Mutating a nanobody against an Enterobacter cloacae complex transglycosylase SLT domain-containing protein

Target sequence: TLSVSWSHYPIAKVESGMNPHAVGWNHDGTRDVGLMQINSSHFSELERQGIDENQLINEPCTSIMVGASILSGMINVYGYNWEAVGAYNAGLKKENYPQRMRYAHKVWAKYQQIKSGK

Starting nanobody (VHH) sequence: QVQLQESGGGLVQAGGSLRLSCAASGNTLFVFIVGWYRQAPGKEREFVAGINILDRTTYADSVKGRFTISRDNAKNTVYLQMNSLKPEDTAVYYCAVGDLLGGYDAKSMRYWGQGTQVTVSS

Predicted starting complex, target first:
Amino acid sequence: TLSVSWSHYPIAKVESGMNPHAVGWNHDGTRDVGLMQINSSHFSELERQGIDENQLINEPCTSIMVGASILSGMINVYGYNWEAVGAYNAGLKKENYPQRMRYAHKVWAKYQQIKSGK
Amino acid sequence: QVQLQESGGGLVQAGGSLRLSCAASGNTLFVFIVGWYRQAPGKEREFVAGINILDRTTYADSVKGRFTISRDNAKNTVYLQMNSLKPEDTAVYYCAVGDLLGGYDAKSMRYWGQGTQVTVSS
């Protein structure tokens, strides 16, 4: 079983509430789109690779796969741990450690709710 | 950790075809972009072809229409079909894997194979 499937479900719940069409606007003028809330700062590279914003919004599997790839990159940096999950949201900057751990706690809490079946 | 092994290289006459394989072990390829690169003696390593996590392909201008990259996730293997080969295609060919957002810049690739020699005689 791919580890990605267990990780991305609680991330999708935290990011979009499982809404594949979600769009959120950030203070820096970027936006987060789709099930996995992919940030628009990535859109230039994604477009070079044939993945456009409409796909991220309208194709939930595309959003999941792009999110899984982003998470895989964070695991490469931090290892298989909750800081890697935090980096999905807060990135890799040293000063963002508190933000990474706040996000990781959110995802952990959602994961616990899912495990309990409530 | 991913280990990559290229195969399928060899000597071929100009106009001929070869199919290179890049078999991965240690982890699945489906979350990685995969690129083929080549390096001729005395030259810098250059990008040849890439395939991303949604099977979208990218080709260097010098190989468009002649080379085709494909992926078989069940075999955890990526292929490079090389048709209409020319002497200038002679090089060691390498496969590499990296993260989607790093693109195909060689410096962004995380794991490299050992390479396979392709020699095209006139």

The site on this transglycosylase domain was mostly helical. Target residues Leu46, Ile51, Met65, Val66 and Ile70 offered a hydrophobic surface, accompanied by the polar Gln49, Ser69, Ser72 and Asn76. Numbering runs sequentially along each chain and follows no antibody scheme. All structures and effects on binding were computed, not measured.

In the starting binder, Ile53 and Leu54 of CDR2 and Leu100 and Leu101 of CDR3 covered the hydrophobic surface. Binder residues Val31, Asn52, Arg56, Leu100 and Arg110 supplied hydrogen bonds. Each design was made from, and compared with, the best one so far, called the baseline.

Following F30S, in CDR1, the target was predicted to be bound better than by the starting nanobody. Neither Phe30 nor Ser30 kept a steady contact with the target, so the effect was probably indirect. Binder Ile53 gained packing on target Ser69, and binder Tyr104 on Gln49, while binder Arg56 and Leu100 lost packing on Gly50 and Ile51, respectively. F30S was carried forward.

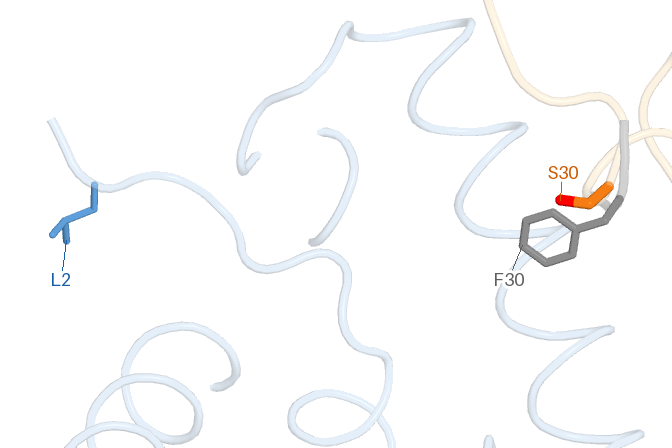
F30S beside target Leu2, with the old side chain in gray, the new one in orange and the target in blue. Throughout, dashed lines are the polar contacts of just the one model drawn; some don't hold up in repeat predictions, and the text doesn't count them.

R56K, in CDR2, made no clear difference to modelled binding. Arg56 had hydrogen-bonded to the backbone of target Gly50, whereas lysine only grazed Gln49 and Gly50. That bond appeared dispensable, at least with the positive charge retained. The baseline stayed.

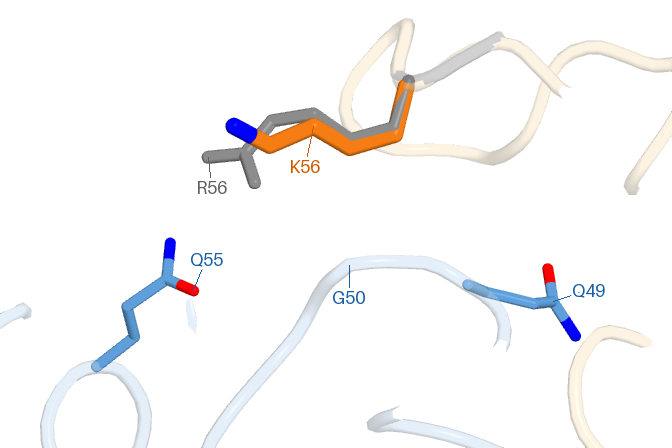
R56K near target Gln49, Gly50 and Gln55.

The R110Y variant, altered in CDR3, was computed to associate with the target less readily than the baseline. Arg110 had rested against target Asn76, and tyrosine reached both Gly73 and Asn76. Other contacts formed too, but binder Val31, Asn52 and Leu54 lost their packing on target Ser72, Gln49 and Thr62, respectively. Fitting the ring may have shifted the other loops. The mutation was dropped.

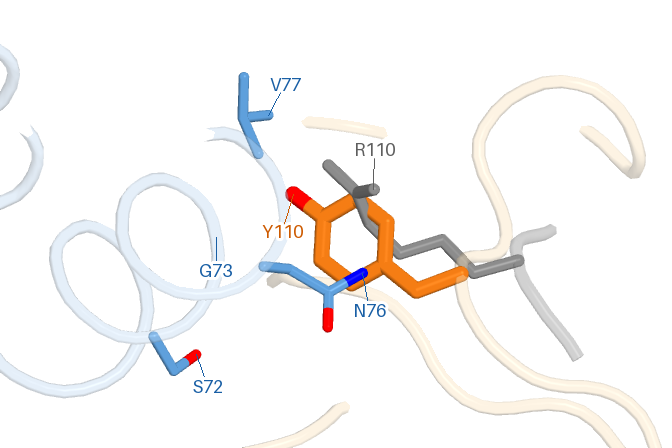
R110Y with target Ser72, Gly73, Asn76 and Val77.

With R110K, predicted binding held steady against the baseline. Lysine gave up the packing on target Asn76 and found no lasting replacement, suggesting that this contact contributed little. Arginine was retained.

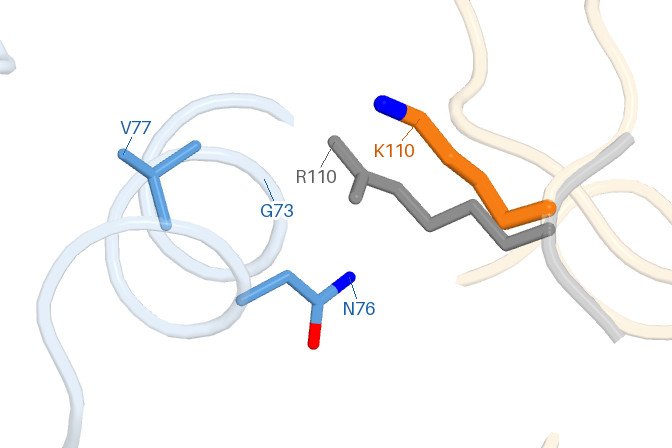
R110K with target Gly73, Asn76 and Val77.

The L101V variant was expected to bind about as well as the baseline. In CDR3, Leu101 had touched target His42, Leu46 and Ile70, but the shorter valine reached only His42. Binder Asn52 and Ile53 also lost some packing, while Leu100 regained target Ile51, perhaps in compensation. Leucine stayed.

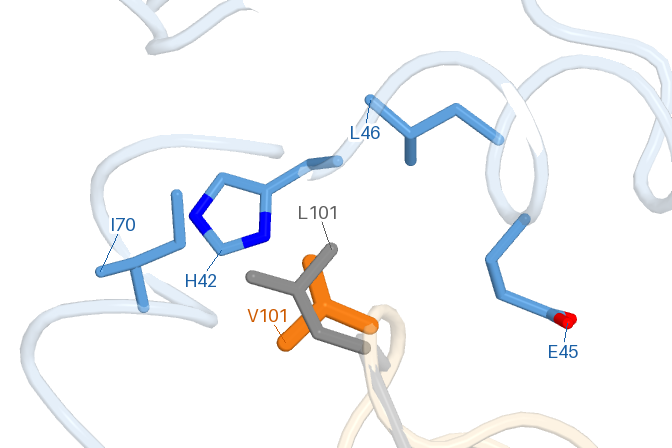
L101V among target His42, Glu45, Leu46 and Ile70.

After R110L, the target was predicted to be bound less well than by the baseline. Leucine still lay against target Asn76, and binder Leu100 gained contacts with Gln49 and Ser69, yet binder Val31, Asn52 and Leu54 lost the same packing as with tyrosine. Since lysine had been tolerated, position 110 seemed to prefer a flexible, positive side chain. R110L was discarded.

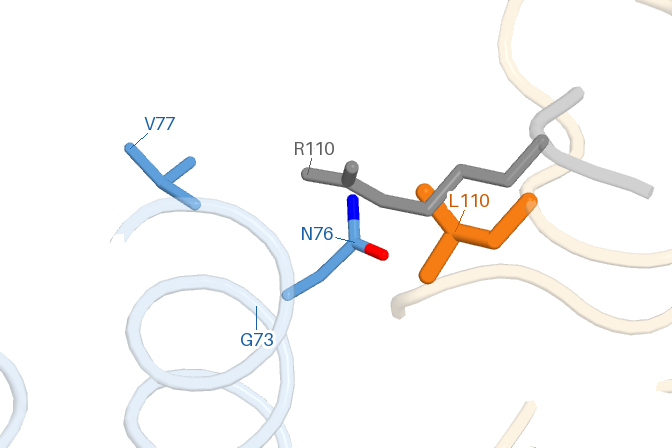
R110L with target Gly73, Asn76 and Val77.

I53P, in CDR2, left the nanobody's computed binding about the same. Isoleucine had packed against target Met65, Val66 and Ser69, while proline only brushed Met65 and Ser69. Binder Phe32 gained contact with target Ser72, and binder Asn52 traded packing on Gln49 for a further hydrogen bond to it, which may have offset the loss. The baseline was unchanged.

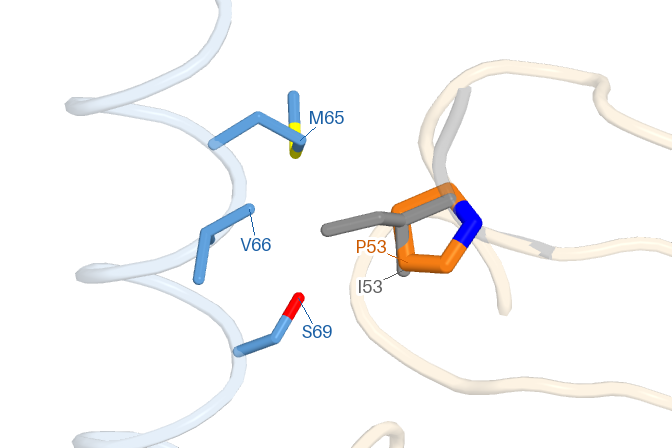
I53P facing target Met65, Val66 and Ser69.

The N52I variant was modelled as associating far less readily than the baseline. Asn52, in CDR2, had lain against target Gln49 and hydrogen-bonded to its backbone. With isoleucine, the binder could not be placed reliably. A branched hydrocarbon side chain cannot make that bond, which plausibly contributed. Asparagine was kept.

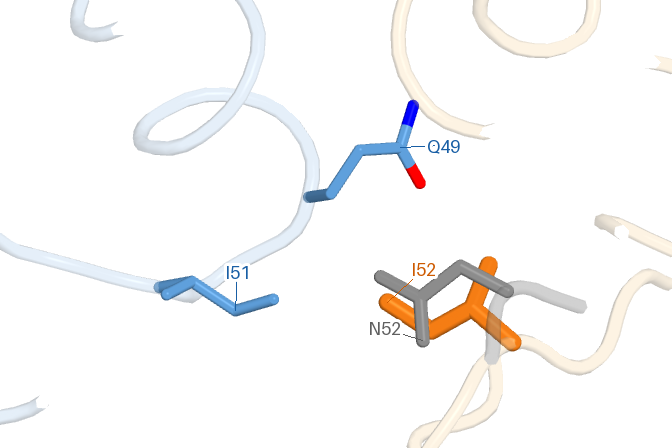
N52I near target Gln49 and Ile51.

With I33Q, in CDR1, predicted binding deteriorated sharply against the baseline. Ile33 had only skimmed target Gln49, and the variant gave no dependable complex, so contacts did not explain the drop. The isoleucine may have supported the binding loops in a way that polar glutamine could not. The mutation was rejected.

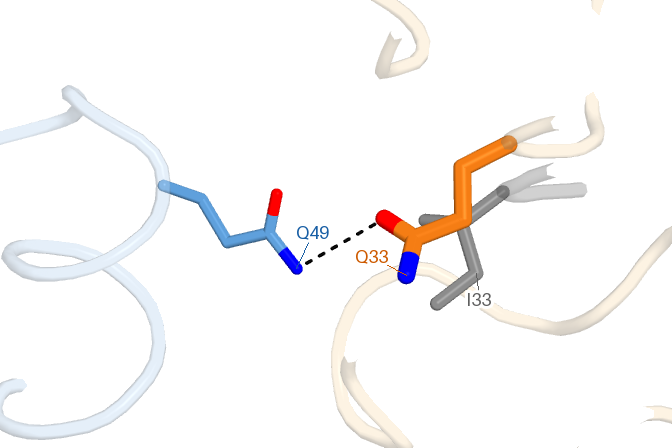
I33Q near target Gln49.

The L101F variant was expected to bind far less avidly than the baseline. Leucine had fitted against target His42, Leu46 and Ile70, but no credible binding arrangement emerged with phenylalanine. Given that valine had been tolerated, the space probably accepted a smaller aliphatic group but not a bulky ring. Leu101 remained.

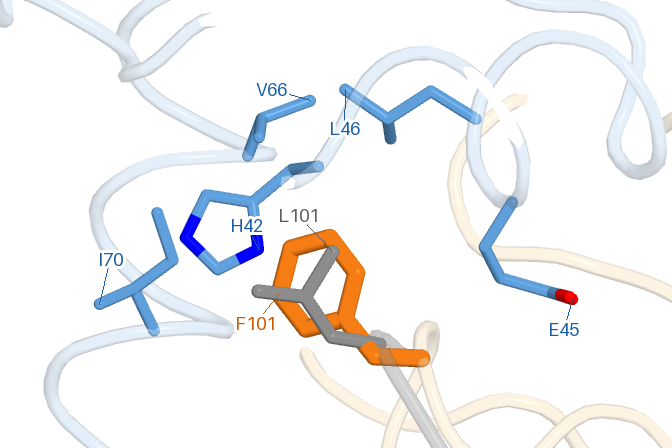
L101F among target His42, Glu45, Leu46, Val66 and Ile70.

Following V31L, in CDR1, the target was predicted to be bound better than by the baseline. Leucine preserved valine's backbone hydrogen bond to target Ser69 and its packing on Ser72, and extended to Met65 and Ala68. The longer side chain probably covered more of this helix's nonpolar surface. Binder Phe32 also gained packing on target Ser72, and binder Asn52 a hydrogen bond to Gln49. The baseline became F30S+V31L.

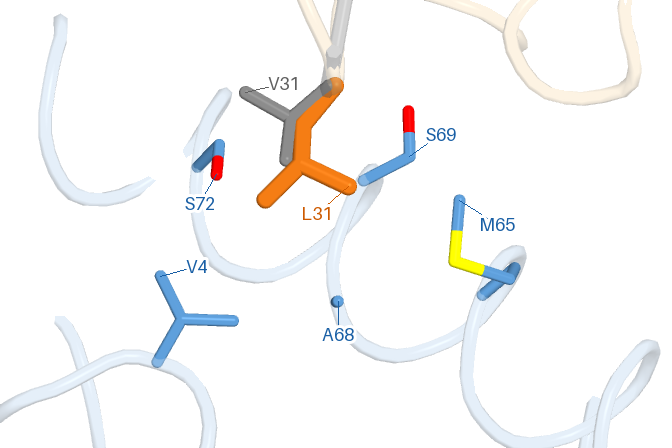
V31L with target Val4, Met65, Ala68, Ser69 and Ser72.

T58K, in CDR2, made no evident difference to computed binding. Neither threonine nor lysine held a contact with the target, so the added charge apparently had no partner. It was not adopted.

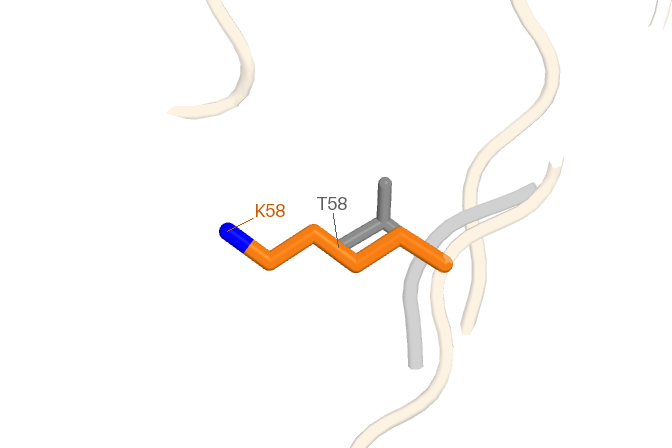
T58K, with no target residue close enough to be drawn.

The R56K variant of this newer baseline was predicted to associate about as readily as its parent. The hydrogen bond to the target Gly50 backbone again disappeared, leaving lysine in faint contact with Gln49, Gly50 and Gln55. Arg56 stayed.

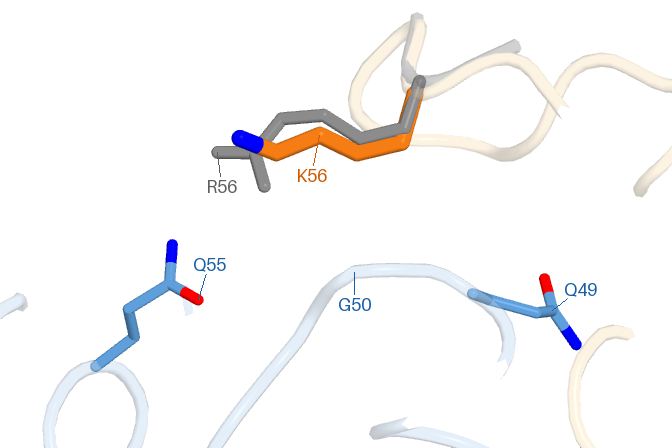
R56K beside target Gln49, Gly50 and Gln55.

With F32K, in CDR1, modelled binding improved over the baseline. Phenylalanine had leaned on target Ser72 and Asn76, whereas lysine hydrogen-bonded to both. Binder Asp99 also gained a hydrogen bond to target Asn76. An amino group likely suited these hydroxyl and amide side chains better than an aromatic ring did. The baseline became F30S+V31L+F32K.

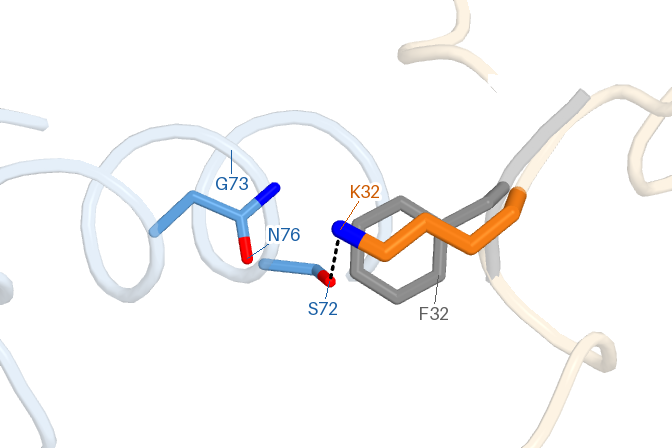
F32K facing target Ser72, Gly73 and Asn76.

The T58L variant was expected to bind about as well as the baseline. Threonine and leucine alike made only glancing contact with target Arg48. Together with T58K, this suggested a position too peripheral for charge or hydrophobicity to matter much. Threonine was retained.

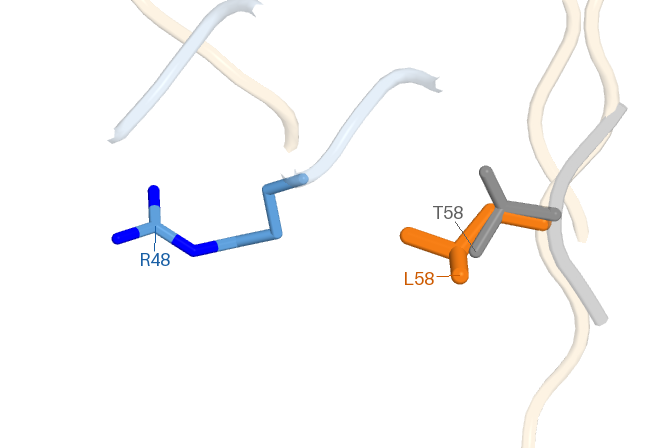
T58L near target Arg48.

After R56K was added to the triple mutant, the target was predicted to be bound about as well as before. Lysine once more replaced the hydrogen bond to target Gly50 with marginal contacts at Gln49, Gly50 and Gln55, supporting the view that the bond added little. The mutation was not kept.

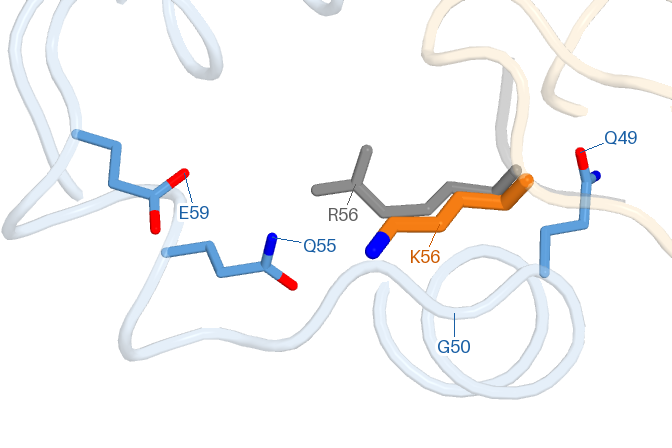
R56K with target Gln49, Gly50, Gln55 and Glu59.

The best design overall was F30S+V31L+F32K. It was predicted to bind far better than the starting nanobody, with moderate confidence in the modelled interface.

Final sequence: QVQLQESGGGLVQAGGSLRLSCAASGNTLSLKIVGWYRQAPGKEREFVAGINILDRTTYADSVKGRFTISRDNAKNTVYLQMNSLKPEDTAVYYCAVGDLLGGYDAKSMRYWGQGTQVTVSS

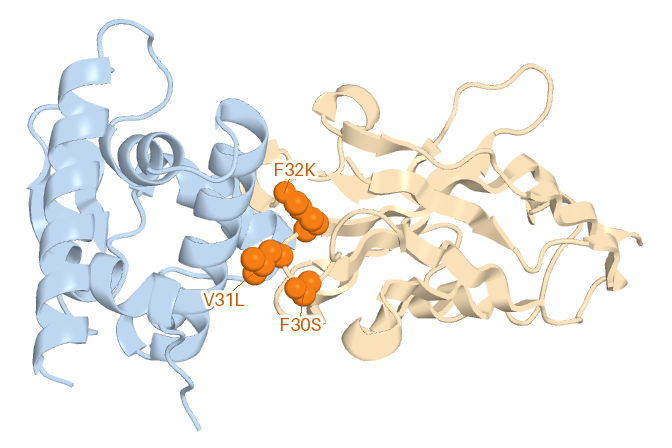
The final complex, with the target in pale blue, the binder in pale orange and the side chains changed by F30S+V31L+F32K as orange spheres.

Taken together, the predictions favored aliphatic side chains over the target's hydrophobic surface and hydrogen-bonding groups at its polar residues. In the final binder, Ile53 and Leu54 together covered target Ile51, Thr62, Met65 and Val66, while Leu100 and Leu101 covered His42, Leu46, Val66 and Ile70. In CDR1, the preferences were leucine at 31 against the helix around target Ala68, lysine at 32 to bond with Ser72 and Asn76, and serine over phenylalanine at 30, apparently for indirect reasons. Asparagine at binder position 52 suited target Gln49, and position 110 did best with arginine or lysine.

The substitutions tried at binder positions 53, 56 and 58, and valine at 101, were tolerated without predicted gain. The predictions argued against tyrosine or leucine at 110, and most strongly against hydrophobic isoleucine at 52, polar glutamine at 33 and bulky phenylalanine at 101.